# Binding a helix and loop on a DUF433 protein

Alanine and proline offer an antibody little to grip, since their side chains are compact and form no hydrogen bonds. The site on this target, a DUF433 domain-containing protein, was rich in both, with leucines, backbone polar groups and a few charges nearby. The chemical problem was to cover its nonpolar surface without leaving polar groups buried and unpartnered.

The target sequence was: MTLAQDRIVIDPAVLGGQPVIRGTTITVESVIGLMADGWKEPDILAKHPALAPADIAACLSYARDLVHAKKVFPEA

The starting antibody Fv was: VH: QVQLVQSGAEVKKPGASVKVSCKAFGYTFTSYFIHWVRQAPGQGLEWVGWINPDDDNVNYAQKFQGRVTMTRDTSISTAYMELSRLRSDDTAVYYCARYKHSRRSLDIWGQGTMVTVSS VL: DIQMTQSPSSVSASVGDRVTIACRASESINNYLNWYQQRPGKAPQLLIYAASNLQSGVPSRFSGSGSGTDFTLTINSLQPEDFATYYCQQSYDRPATFGGGTKLEIK

Residues are numbered sequentially along each chain, not by an antibody convention. All structures and outcomes here were computed with a structural model, so they are plausible predictions that no measurement has verified. Each candidate was made from, and compared with, the best design so far, called the working design.

## The aromatic contacts and the light-chain CDR3

Light-chain Y92N replaced a tyrosine that lay against target P53 and A54 and shared a backbone hydrogen bond with A54. The candidate was predicted to bind more loosely than the starting design. It could not be placed reliably on the target, but the smaller asparagine may have left the proline poorly covered.

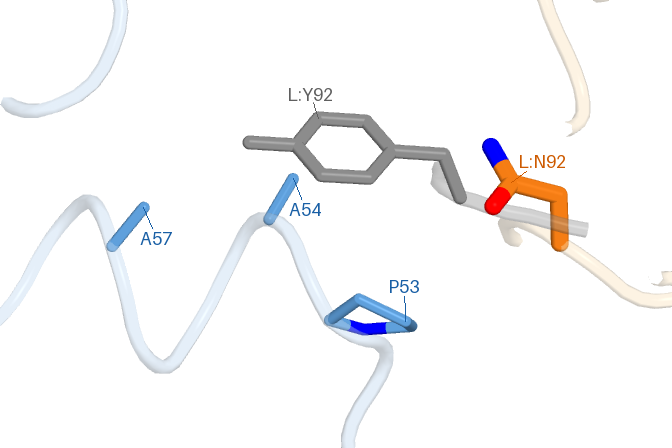
Light-chain Y92N is shown with the old side chain in gray, the new one in orange, and target P53, A54 and A57 in blue. Dashes in these pictures mark polar contacts in a single prediction; the text counts only contacts that most of the models share.

Heavy-chain F33K put lysine in place of a ring resting on target P49 and A50. Predicted binding went down. No dependable bound structure emerged, although a charged amine would plausibly suit this nonpolar patch poorly.

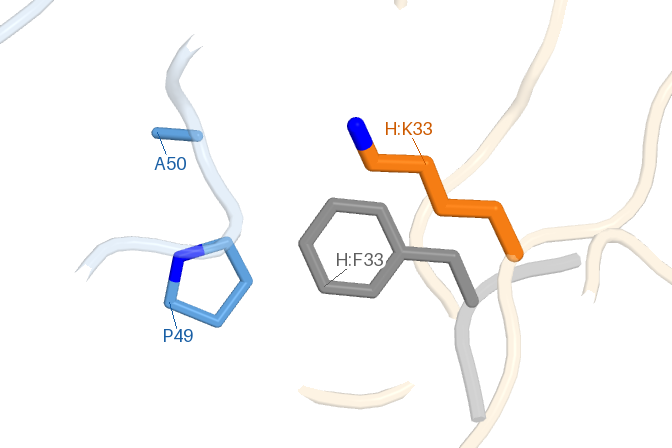
Heavy-chain F33K is shown beside target P49 and A50.

Light-chain D93K reversed the charge of an aspartate that paired with target R7, touched A54 and sat near the similarly charged D55. In the model, it behaved as a weaker binder. Its placement was uncertain, but losing the R7 salt bridge may have outweighed any relief of repulsion from D55.

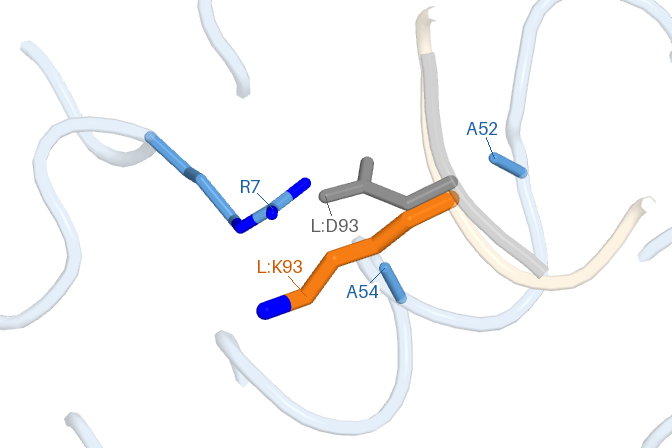
Light-chain D93K is overlaid on the earlier design's pose, with target R7, A52 and A54.

Light-chain A96F enlarged a residue that had no consistent contact with the target. The model suggested that it greatly enhanced recognition, and this candidate became the working design. The phenylalanine made no lasting contact either, but heavy-chain N57 gained a hydrogen bond to the backbone of target G23, and light-chain D93 settled against target A52. The ring perhaps filled space within the antibody and repositioned its binding loops.

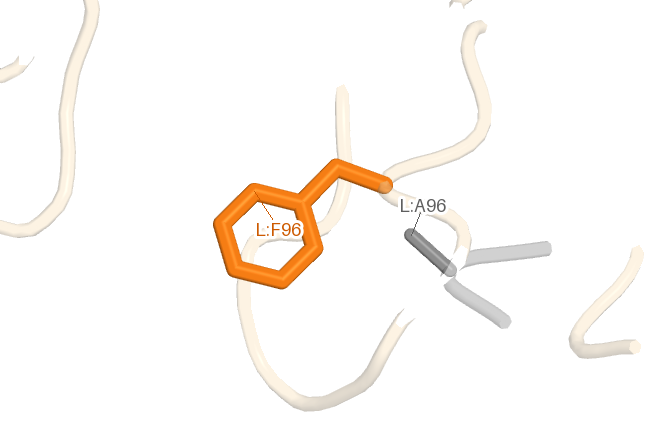
Light-chain A96F is shown with no target residue close enough to draw.

## The heavy-chain CDR3 at the helix end

Heavy-chain H101M replaced a histidine that now rested on target A46 and P49, where a helix gave way to a loop. The computed outcome was negative for binding. Methionine kept only the P49 contact. Although other contacts formed, heavy-chain N57 and R104 lost their hydrogen bonds to the target backbone at G23 and L51, respectively.

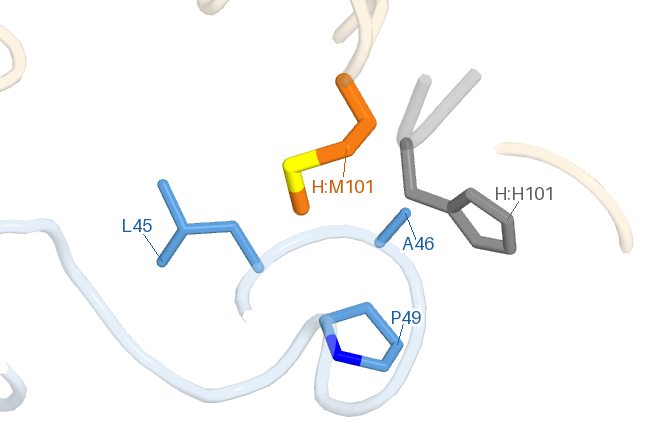
Heavy-chain H101M is shown with target L45, A46 and P49.

Heavy-chain H101I exchanged the same histidine for a branched hydrocarbon. The predicted effect was unfavorable. Isoleucine also touched P49 without A46, and the bond from heavy-chain R104 to target L51 again disappeared. Helix ends often expose backbone carbonyls, which may explain why neither nonpolar replacement suited this position.

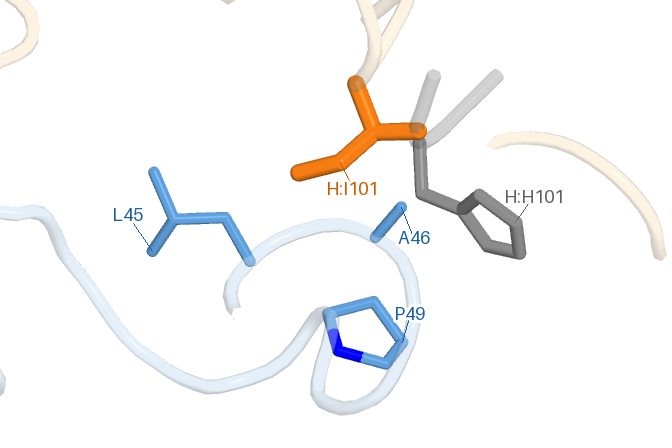
Heavy-chain H101I is shown with target L45, A46 and P49.

## The light chain and the charged flanks

Light-chain N30G and R94F came together. N30 had only grazed target E41, whereas R94 formed a salt bridge with target D55 and a hydrogen bond to the A50 backbone, despite lying near the positive R7. Binding was predicted to be looser than in the working design. Glycine made no persistent contact, and phenylalanine leaned on target A52 without replacing the polar bonds. Their loss was a likely cause, though the two mutations were not separated.

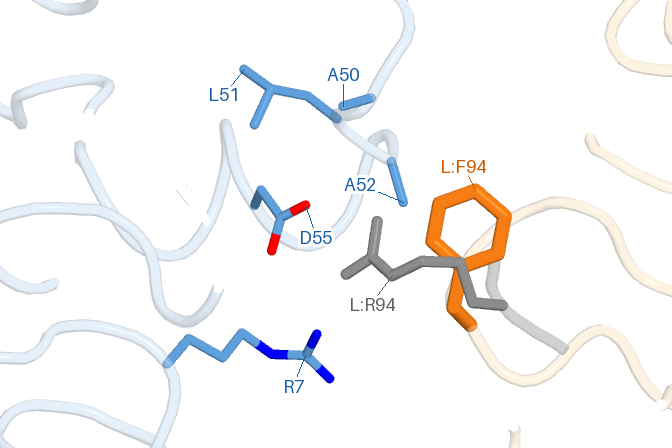
Light-chain R94F is shown with target R7, A50, L51, A52 and D55.

Light-chain R94M changed only that arginine, the partner of target A50 and D55. Predicted binding fell sharply. Methionine merely brushed A50 and A52, and the heavy-chain hydrogen bonds to target G23 and L51 were lost. A long side chain apparently could not substitute for arginine's charge and hydrogen-bond donors.

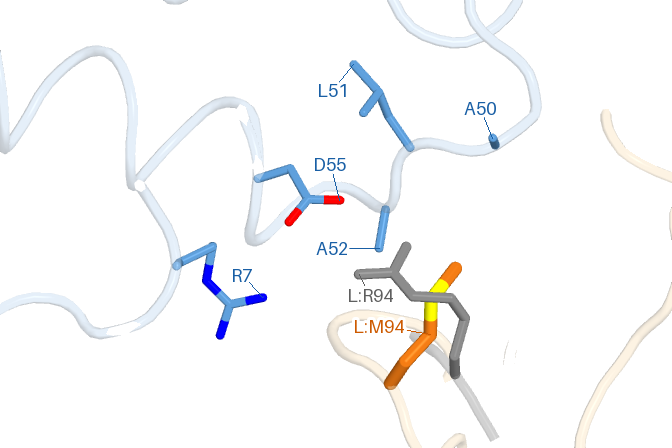
Light-chain R94M is shown with target R7, A50, L51, A52 and D55.

Heavy-chain F33V and light-chain Y92H altered the rings covering target P49 and A50 on one side and P53 on the other. The candidate was modelled as a severely compromised binder. Its position on the target was unresolved, and while both smaller residues may have covered less surface, neither could be blamed alone.

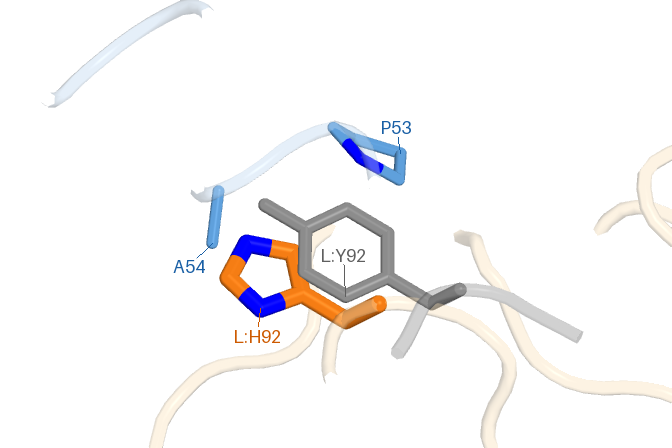
Light-chain Y92H is shown beside target P53 and A54.

Light-chain R94L substituted leucine for the arginine bonded to target A50 and D55. The model suggested that this greatly hindered recognition. No reliable complex was obtained, but leucine, like phenylalanine and methionine, could supply neither of those polar interactions.

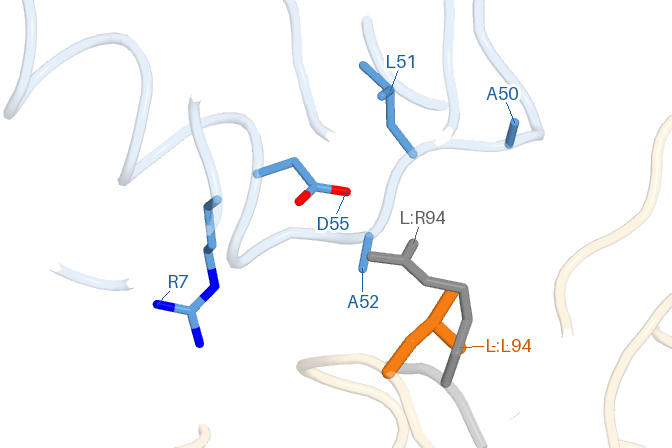
Light-chain R94L is shown with target R7, A50, L51, A52 and D55.

Light-chain Y32I removed a tyrosine that hydrogen-bonded to target E41 and lay against L45 and P53. Relative to the working design, the computed result was negative. Isoleucine held no steady contact, probably because it lacked both the ring's reach and the hydroxyl.

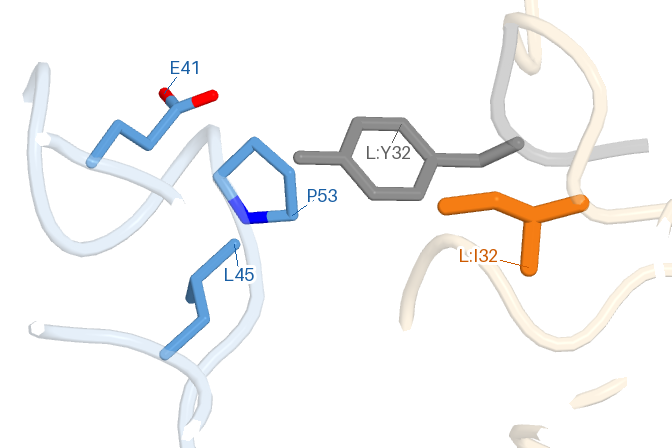
Light-chain Y32I is shown with target E41, L45 and P53.

Light-chain E27D shortened an acidic residue with no regular target partner. Its predicted effect was neutral, and it was not kept. Aspartate likewise made no lasting contact, consistent with a conservative change at the periphery.

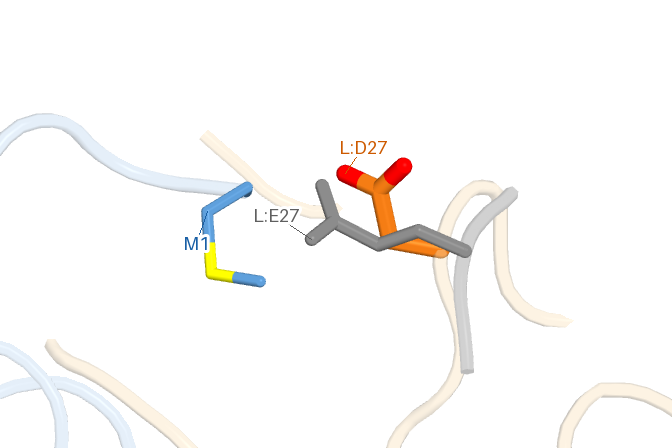
Light-chain E27D is shown with target M1.

## Around the target's central loop

Heavy-chain H101N placed a small amide where histidine touched target A46 and P49. The candidate was predicted to bind more tightly and became the working design, retaining light-chain A96F. Asparagine preserved both contacts and added a hydrogen bond to the A46 backbone. Taken with methionine and isoleucine, this suggested that a well-placed donor mattered more here than nonpolar bulk.

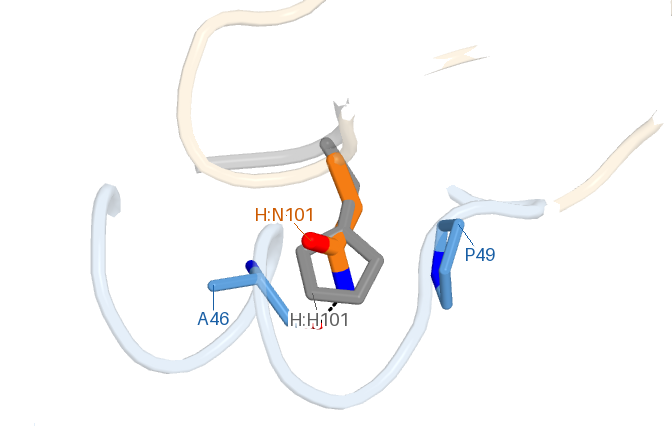
Heavy-chain H101N is shown beside target A46 and P49.

Heavy-chain F33I and light-chain Y92R replaced the phenylalanine on target P49 and A50 and the tyrosine on P53. Expected binding dropped steeply. The model gave no trustworthy arrangement to inspect. Aromatic faces often stack well on proline, so losing them was a plausible cause, with each mutation's share unknown.

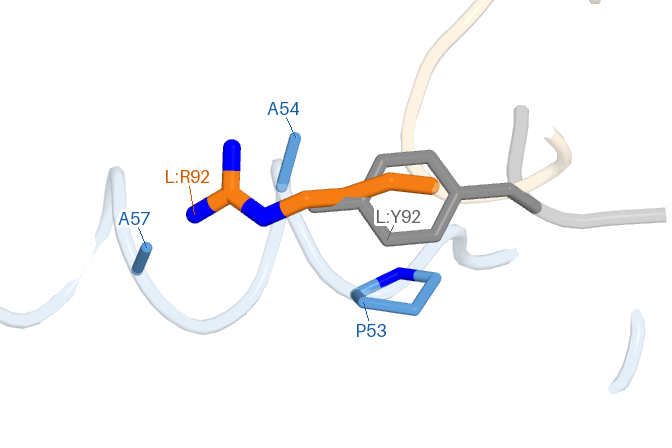
Light-chain Y92R is shown with target P53, A54 and A57.

Heavy-chain W50R and V58A changed a tryptophan resting on target A50 and a valine with no stable target contact. The pair behaved as a much poorer binder in the model. Arginine still touched A50 and even bonded to its backbone, while alanine remained unengaged. However, heavy-chain N101 shifted from target A46 to L45, and heavy-chain R104 lost its bond to target L51. The new bonds may not have repaid this disturbance, which could have come from either mutation.

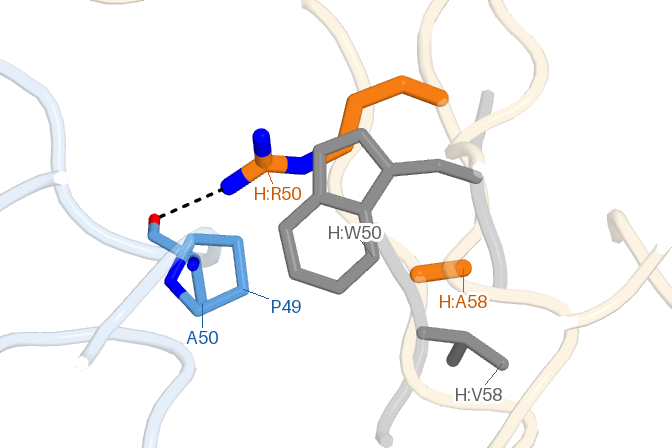
Heavy-chain W50R and V58A are shown with target P49 and A50.

Heavy-chain F33W enlarged the ring over target P49 and A50. The model indicated that recognition was strongly hindered. Tryptophan touched the same residues, but heavy-chain N101 again moved from target A46 to L45, and heavy-chain N57 lost its bond to target G23. The extra bulk probably displaced neighboring contacts, so aromatic character alone seemed insufficient.

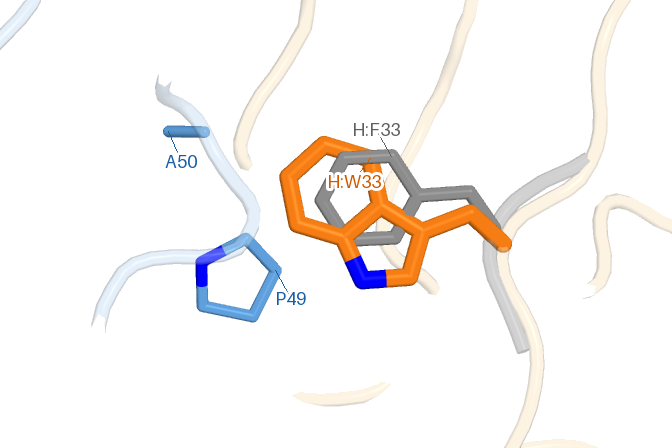
Heavy-chain F33W is shown with target P49 and A50, with the old binder overlaid on the new pose.

## The edges of the binding loops

Heavy-chain S102Y replaced a serine that made no sustained target contact. The computed outcome was flat, and the mutation was not carried forward. Tyrosine did reach target A46, but the added contact brought no evident benefit.

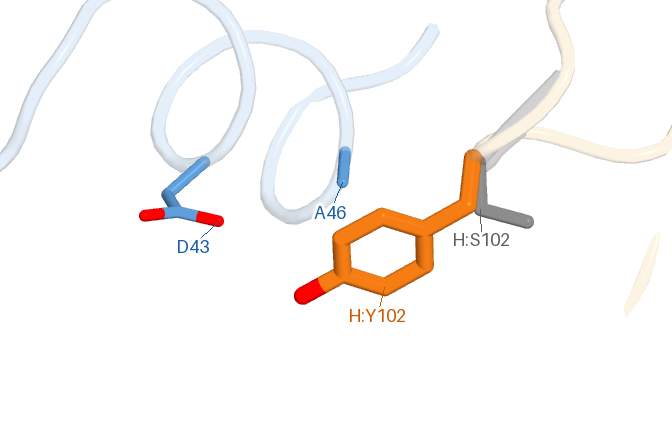
Heavy-chain S102Y is shown with target D43 and A46.

Heavy-chain K100N and light-chain N31S changed two residues without steady target partners. The predicted effect was favorable, and both entered the working design. Neither new residue engaged the target, so the contacts did not explain the gain, and neither mutation could be credited separately.

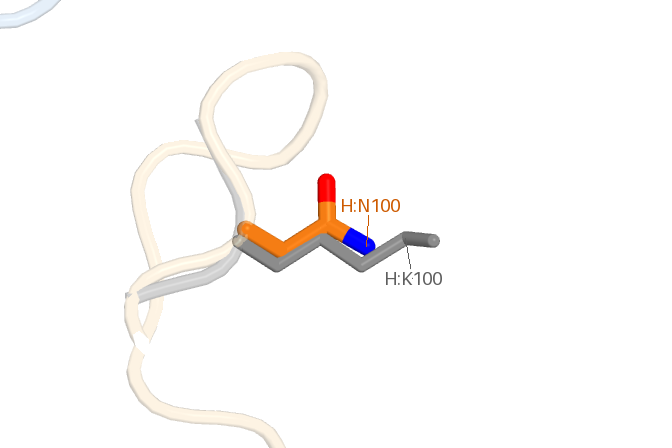
Heavy-chain K100N is shown with no target residue close enough to draw.

## The whole interface

The best design overall carried light-chain N31S and A96F with heavy-chain K100N and H101N. It was predicted to bind far better than the start, and its interface was modelled with confidence.

Its sequence was: VH: QVQLVQSGAEVKKPGASVKVSCKAFGYTFTSYFIHWVRQAPGQGLEWVGWINPDDDNVNYAQKFQGRVTMTRDTSISTAYMELSRLRSDDTAVYYCARYNNSRRSLDIWGQGTMVTVSS VL: DIQMTQSPSSVSASVGDRVTIACRASESINSYLNWYQQRPGKAPQLLIYAASNLQSGVPSRFSGSGSGTDFTLTINSLQPEDFATYYCQQSYDRPFTFGGGTKLEIK

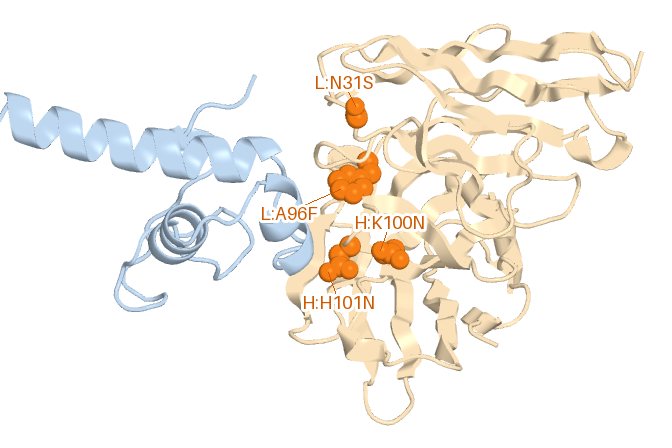
The final complex is shown with the target in pale blue, the binder in pale orange, and side chains that differ from the start as orange spheres.

The predictions favored aromatic rings of the right size over the target's prolines: heavy-chain F33 on P49, and light-chain Y32 and Y92 on P53, with Y32 also bonding to target E41. Heavy-chain W50 and Y99 extended this cover over target A50 and P49. They also favored matched charges, with light-chain D93 facing target R7 and light-chain R94 engaging target D55 and the A50 backbone.

At the helix end, the preferred residue was a compact hydrogen-bond donor, heavy-chain N101, while heavy-chain N57 and R104 reached the target backbone elsewhere. Behind the contact surface, phenylalanine at light-chain position 96 gave the largest predicted step forward. The predictions argued against nonpolar replacements at heavy-chain 101 or light-chain 94, charge reversal at light-chain 93, loss of the contacting tyrosines, and either a charge or a larger ring at heavy-chain 33.